Nanobody substitutions against the ribonuclease P protein component

The target is the ribonuclease P protein component from Nitrosomonas: MFFIFRFAEIQSLPKNCRLHKASEFSAIINSKCQISGDLLQIYTKPNGLGYARLGLIVSKKFERHATRRNRIKRILRETFRRKRGRDKIKEMDWLIRLRRPMIKSESKGLVTEMQLIMLELSDVTINN

The starting nanobody, numbered sequentially along its chain like the target, is: EVQLVESGGGLVQAGGSLRLSCVASGINIENKFLAWYRQPPGNERDWVATISARHALYADSVKGRFTVSRDNAKNTLYLQMNSLEPEDTATYYCWDQANRIWGQGTLVTVSS

Co-folded model of the target and the binder:
Amino acid sequence: MFFIFRFAEIQSLPKNCRLHKASEFSAIINSKCQISGDLLQIYTKPNGLGYARLGLIVSKKFERHATRRNRIKRILRETFRRKRGRDKIKEMDWLIRLRRPMIKSESKGLVTEMQLIMLELSDVTINN
Amino acid sequence: EVQLVESGGGLVQAGGSLRLSCVASGINIENKFLAWYRQPPGNERDWVATISARHALYADSVKGRFTVSRDNAKNTLYLQMNSLEPEDTATYYCWDQANRIWGQGTLVTVSS
């Protein structure tokens, strides 16, 4: 069972920058624009809003401790915040899901994997 | 069994260049996420670069000087290091995150 994560990373954005509904989550998961890495599966879909929205899924199945789940979410949110903005990235909904357990020493790998997958996905969406 | 074997390290003068190799066996490296890390003497391992199918990312300290690449026919990952500085002195490791495998490392010493 997945929980839709708040888009808390971007505190200056309006509430509508958040993925709220399971239907929004399902629509992104069913998109053709997705890449599965080692630690993450990342999905994206055009939204037509002029700004990005972010959903995060860190399941208890892969990390039982709430504080560690929150640490993983914080790393992903900070990475998203620091990503250089492109117009097409800003017009996309992004869903990022942890797909296996990870250990603390893998945090740099998590960050680089996220950034690389997002770049790869931007190539696909740019090519129409 | 997956193995990564680094080579190409050595002693080089500041401003010089080296190319490191990481030969993989037991996996096909094509399109995989592979990384270079380095461990300066007496310090923790630091991330250097990671390559994906079509993109690479670099630590700020090496951007513009280092280039990661791969040769699929030789199942080999490369790190081209240019404009070397004494601060680049470290043991360099190849990393396969999916299998959680490090290579044994190759030492690079940059003399001033």

Every structure here is modelled, and every gain, loss or lack of change is a computed estimate, not a measurement.

What happens when the starting design, the first baseline, takes two CDR2 substitutions, arginine 54 to glycine and histidine 55 to phenylalanine? The variant is predicted to bind far worse, and it cannot be placed reliably on the target. In the baseline, the backbone of Arg54 hydrogen-bonds to target Glu120, while His55 rests against target Leu119 and Glu120 and hydrogen-bonds to Asp123. Phenylalanine cannot make that side-chain bond, and glycine may loosen the loop, so either could be responsible.

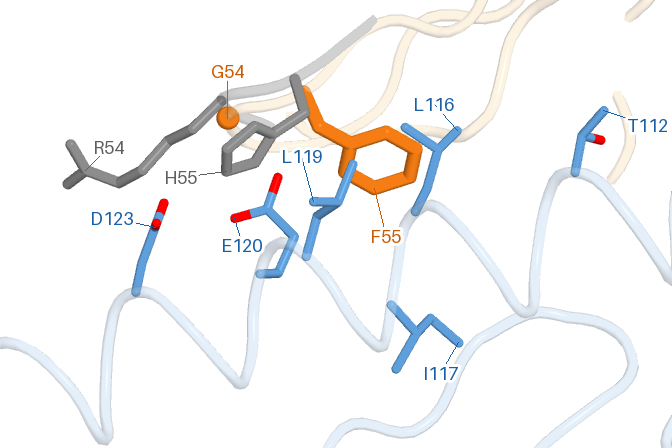
Arginine 54 to glycine and histidine 55 to phenylalanine, laid onto the baseline pose near target Leu119, Glu120 and Asp123, with old side chains gray, new ones orange and target residues blue. The close-ups each come from a single predicted structure, whose polar contacts are dashed; a bond that most other predictions lack is treated as absent in the text.

How does the baseline respond to arginine 54 to leucine together with leucine 57 to phenylalanine, both in CDR2? This pair ranks far worse, with no dependable binding pose. Leu57 lies against Thr112, Gln115 and Leu116 on a target helix, where a rigid ring may fit poorly. Losing Arg54 also removes a positive charge near target Glu120, and the step does not separate these effects.

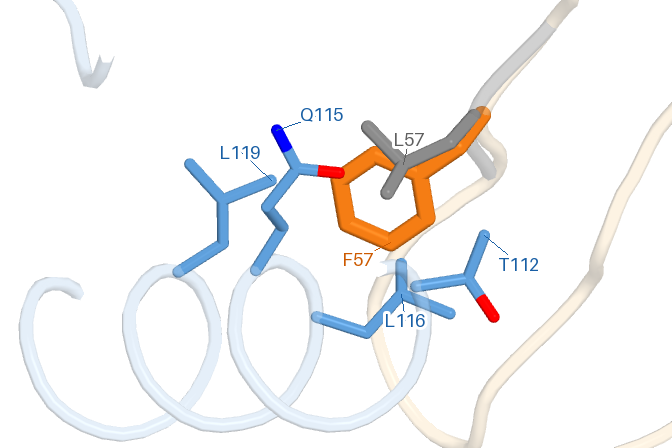
Leucine 57 to phenylalanine, laid onto the baseline pose beside target Thr112, Gln115 and Leu116.

What is the effect of serine 52 to threonine in CDR2? It is predicted to impair binding severely, leaving the complex uncertain. Ser52 touches target Leu116 and hydrogen-bonds to Glu120. Threonine keeps a hydroxyl but adds a methyl group, which suggests there is little spare room here.

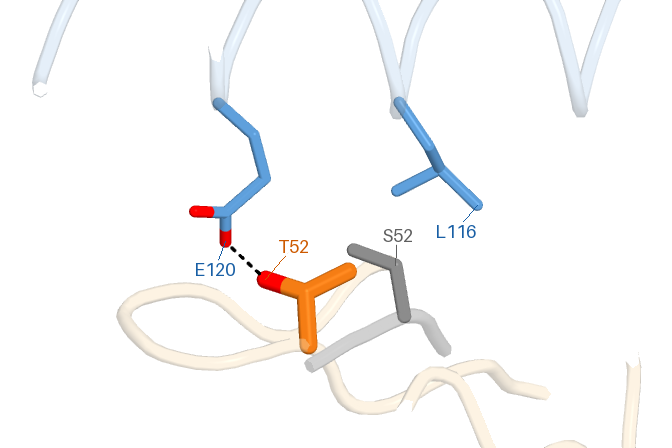
Serine 52 to threonine, with target Leu116 and Glu120.

How does leucine 57 to tyrosine fare in CDR2? The result is expected to be a much weaker binder, and no trustworthy pose emerges. This time position 57 changes alone, so the loss belongs to it. Leucine's branched aliphatic side chain probably fits against target Thr112, Gln115 and Leu116 better than a long, flat ring does.

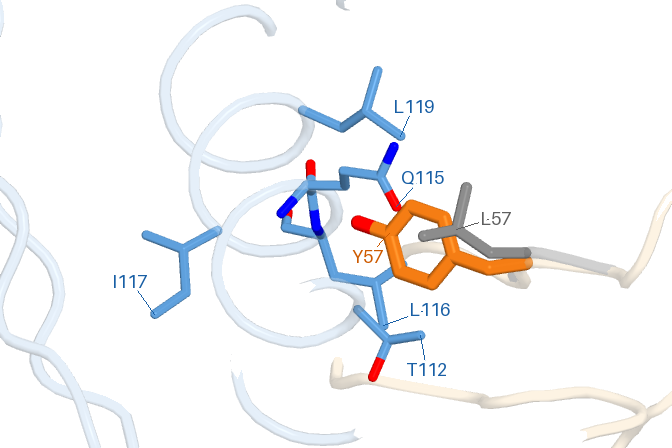
Leucine 57 to tyrosine, laid onto the baseline pose near target Thr112, Gln115 and Leu116.

What follows from threonine 50 to glycine in CDR2? The substitution is predicted to be harmful. Thr50 sits against target Leu116, which glycine hardly reaches, and framework Trp47 loses its contact with target Lys108. Binder Arg54 gains a salt bridge to target Asp123, but this apparently cannot make up for the thinner packing.

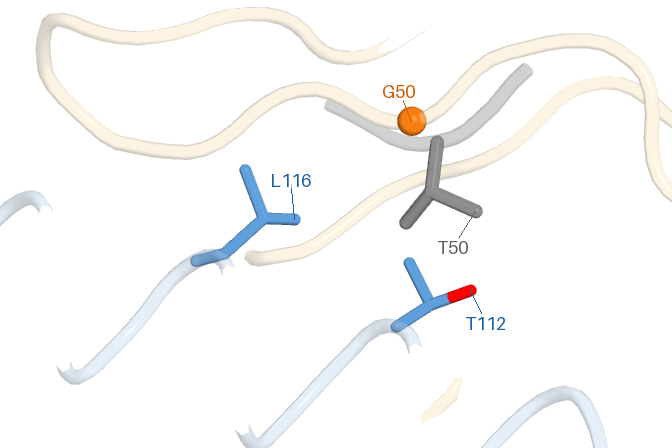
Threonine 50 to glycine, with target Thr112 and Leu116.

What does isoleucine 51 to leucine do in CDR2? It is predicted to be harmless, ranking about level with the baseline, and is not kept. Both side chains only graze target Leu116, so exchanging these similar hydrophobic residues plausibly matters little. Elsewhere, binder Phe33, Gln97 and Arg100 pick up contacts with target Gly37, Arg100 and Ile103, respectively, without a clear benefit.

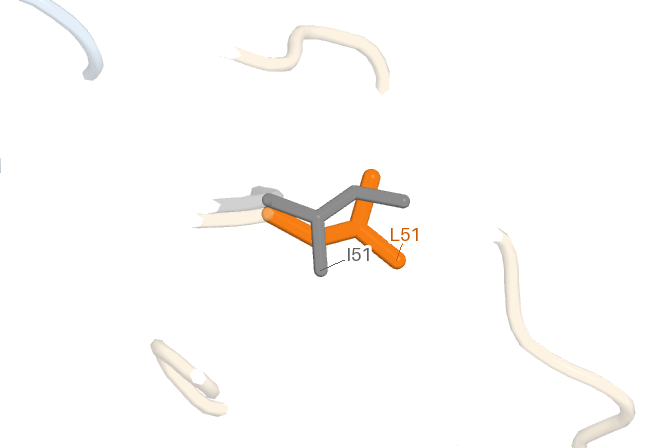
Isoleucine 51 to leucine, with no target residue close enough to be drawn.

How does asparagine 28 to aspartate in CDR1 compare? It is predicted to improve binding, and the variant becomes the baseline. Neither residue makes lasting contact with the target, so contacts do not explain the gain. An added negative charge might suit a target rich in arginine and lysine, but that is conjecture.

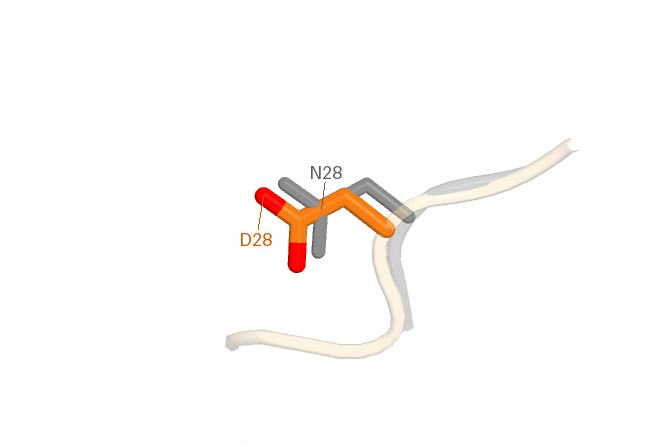
Asparagine 28 to aspartate, with no target residue close enough to be drawn.

With Asp28 in place, what comes of asparagine 99 to arginine in CDR3? The variant ranks worse. Position 99 has no consistent target contact before or after, so the cause is unclear. The new positive charge, next to the binder's own Arg100, could be unfavorable, or the loop's shape could be affected.

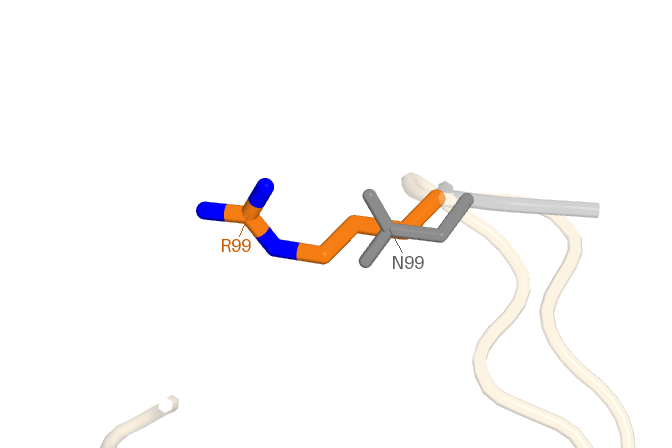
Asparagine 99 to arginine, with no target residue close enough to be drawn.

How does threonine 50 to valine affect the design? This CDR2 variant is predicted to bind much worse and has no reliable pose. Valine is nearly the same size as threonine and might seem a natural neighbor for target Leu116. The loss hints that threonine's hydroxyl matters, perhaps within the nanobody, since it shows no hydrogen bond to the target.

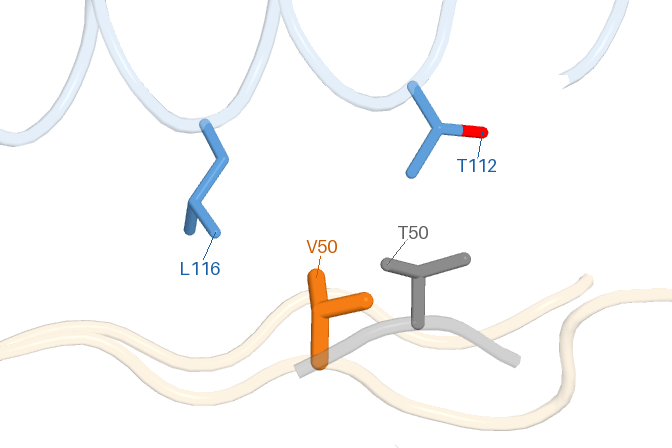
Threonine 50 to valine, with target Thr112 and Leu116.

And what about threonine 50 to leucine? It too ranks far worse, with an unresolved binding mode. Leucine lacks the hydroxyl and may also crowd target Leu116. Since smaller, similar-sized and larger replacements all fall behind, the position seems to need threonine's combination of modest bulk and polarity.

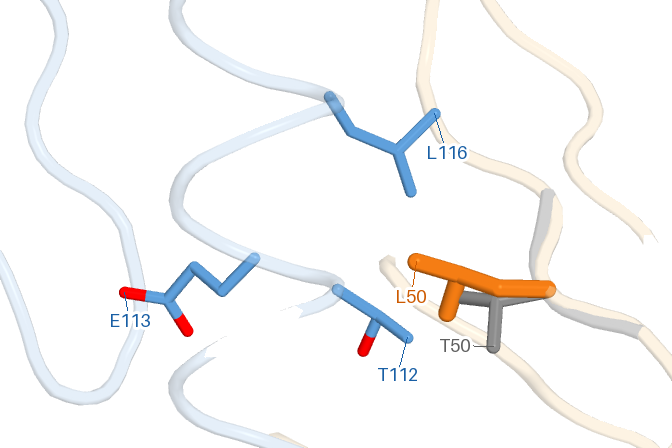
Threonine 50 to leucine, laid onto the baseline pose beside target Thr112, Glu113 and Leu116.

What happens in CDR2 with alanine 53 to glycine plus histidine 55 to tyrosine? The variant is expected to be a stronger binder, and both substitutions enter the baseline. Like histidine, Tyr55 contacts target Leu119 and Glu120 and hydrogen-bonds to Asp123, but it also packs against Asp123. Target Glu120 loses its hydrogen bonds to binder positions 52, 53 and 54, along with a salt bridge to Arg54. Meanwhile, in CDR3, the backbone of Gln97 gains a hydrogen bond to target Arg100, and that of Ala98 bonds to target Asp38 and Arg100. These gains seem to outweigh the losses, though neither substitution can be credited alone.

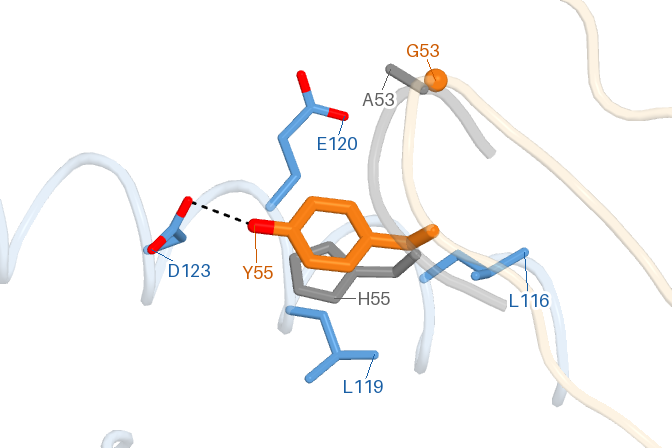
Histidine 55 to tyrosine and alanine 53 to glycine, with target Leu116, Leu119, Glu120 and Asp123.

What is the effect of arginine 100 to aspartate in the binder's CDR3? It is predicted to be very harmful, and the nanobody no longer has a credible placement. Binder Arg100 lies near the target's own Arg100, so reversing its charge could relieve repulsion. However, it also forms a salt bridge with target Glu106, hydrogen-bonds to the backbone of Pro101 and leans on Ile103. The short, acidic aspartate probably gives up those interactions and may repel Glu106.

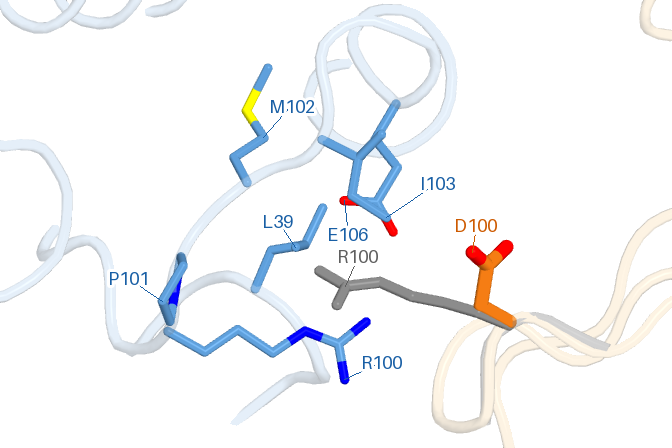
Binder arginine 100 to aspartate, laid onto the baseline pose near target Arg100, Pro101, Ile103 and Glu106.

How does tyrosine 55 to isoleucine perform in CDR2? This substitution is predicted to impair binding greatly. Isoleucine still touches target Leu119 and Glu120 and adds Leu116, but it loses both the packing and the hydrogen bond with Asp123. The backbone bonds from binder Ala98 to target Asp38 and Arg100 also disappear. Hydrophobic contact alone seems insufficient here, which fits the earlier loss in the pair containing Phe55.

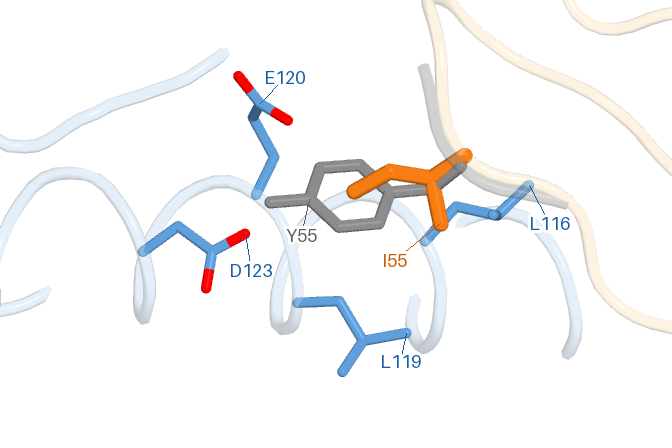
Tyrosine 55 to isoleucine, with target Leu116, Leu119, Glu120 and Asp123.

What results from glutamine 97 to arginine combined with alanine 98 to glycine in CDR3? The pair is predicted to bind far worse, with no convincing pose. Gln97 hydrogen-bonds to target Asp38 and Glu113, and the backbones of both binder residues bond to target Arg100. Arginine might complement the acidic residues, but it is longer and brings a positive charge toward target Arg100. Glycine removes Ala98's packing against Asp38 and adds flexibility. This step alone cannot say which matters.

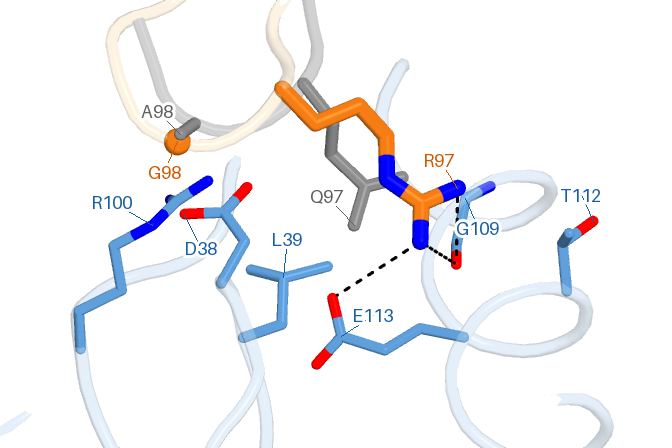
Glutamine 97 to arginine and alanine 98 to glycine, with target Asp38, Arg100 and Glu113.

Where does leucine 57 to histidine leave the design? The CDR2 variant ranks much worse, and its position on the target is uncertain. Histidine puts a polar ring where leucine meets target Thr112, Gln115 and Leu116. Every ring tried here accompanies a large predicted loss, suggesting a preference for leucine's aliphatic shape.

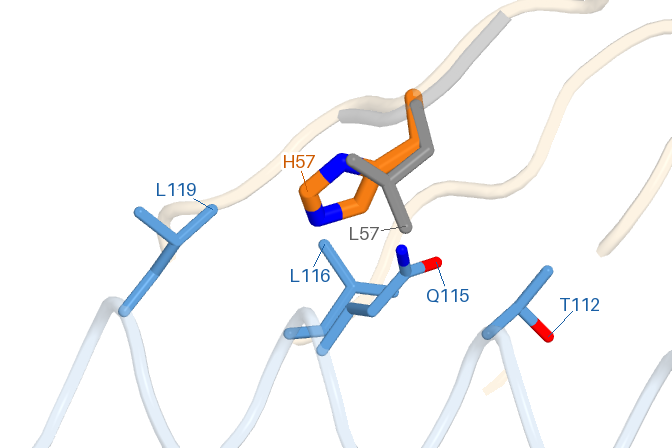
Leucine 57 to histidine, laid onto the baseline pose beside target Thr112, Gln115 and Leu116.

What happens with phenylalanine 33 to glutamine in CDR1 and tyrosine 55 to valine in CDR2? The variant is expected to be a far weaker binder, lacking any well-defined pose. Phe33 covers target Gly37, Glu113, Leu116 and Ile117, a partly hydrophobic patch that polar glutamine probably suits less well. Valine cannot hydrogen-bond to target Asp123 as tyrosine does. Because isoleucine at 55 is already very damaging by itself, the share due to Gln33 is unknown.

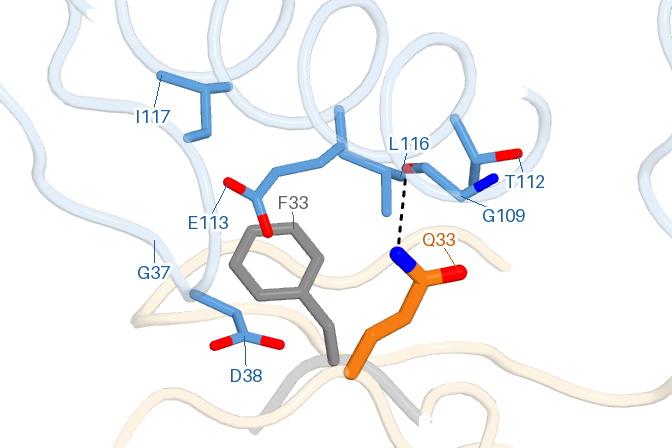
Phenylalanine 33 to glutamine, with target Gly37, Glu113, Leu116 and Ile117.

How does alanine 98 to glycine fare on its own in CDR3? It is predicted to be helpful and joins the baseline. Gly98 gives up alanine's packing against target Asp38 but keeps the backbone hydrogen bonds to Asp38 and target Arg100. No new contact explains the gain, though glycine may adopt the required backbone shape more easily. The result points to Arg97 as the likely problem in the earlier pair.

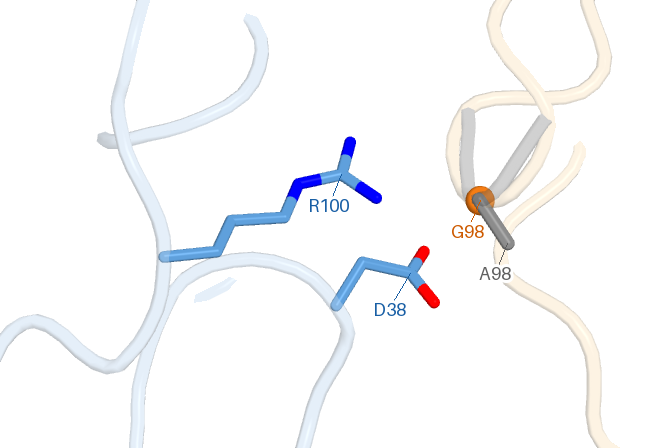
Alanine 98 to glycine, with target Asp38 and Arg100.

What does glutamate 30 to glycine do in CDR1? It is predicted to leave binding about the same and is not carried forward. Neither residue engages the target steadily, consistent with a side chain that contributes little. Removing this negative charge has no clear cost, which cautions against explaining the Asp28 gain by overall charge alone.

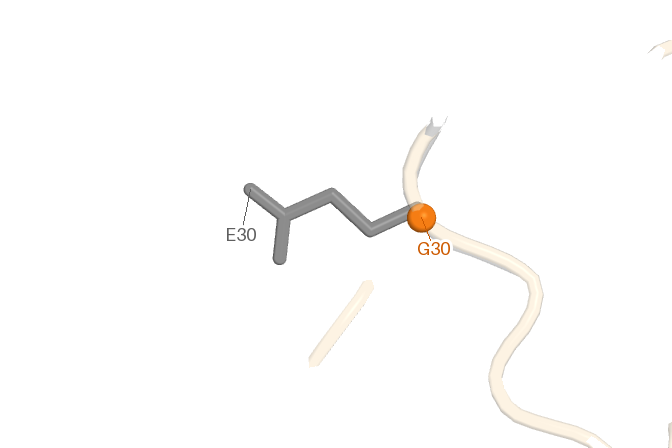
Glutamate 30 to glycine, with no target residue close enough to be drawn.

The best design overall carries asparagine 28 to aspartate, alanine 53 to glycine, histidine 55 to tyrosine and alanine 98 to glycine. It ranks far better than the start and has a confidently predicted interface. Its sequence is: EVQLVESGGGLVQAGGSLRLSCVASGIDIENKFLAWYRQPPGNERDWVATISGRYALYADSVKGRFTVSRDNAKNTLYLQMNSLEPEDTATYYCWDQGNRIWGQGTLVTVSS

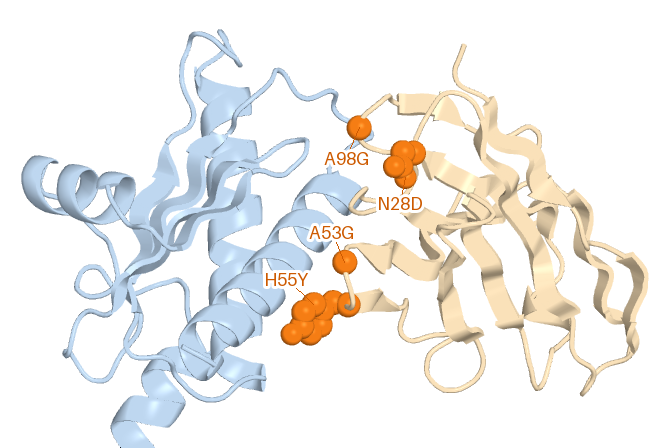
The whole final complex, with the target pale blue, the binder pale orange and the side chains that differ from the start as orange spheres.

The predictions favor a binder that fits closely along the target helix around Leu116. Binder Phe33 and Trp47 supply aromatic packing, although neither is tested alone. Small hydroxyl-bearing residues suit positions 50 and 52, specifically threonine and serine, and leucine suits 57. Position 55 does best with a ring that can hydrogen-bond to target Asp123, with tyrosine favored in the company of Gly53. Binder Arg54 also pairs with Asp123 in the final model.

At the neighboring target loops, the predictions favor binder Gln97 bridging Asp38 and Glu113, Gly98 offering its backbone to Asp38 and target Arg100, and binder Arg100 pairing with Glu106. Asp28 is favored without a direct contact. The substitutions predicted to be best avoided are glycine or hydrophobic residues at 50, extra bulk at 52, nonpolar side chains at 55, rings at 57, arginine at 99 and probably at 97, and aspartate at 100.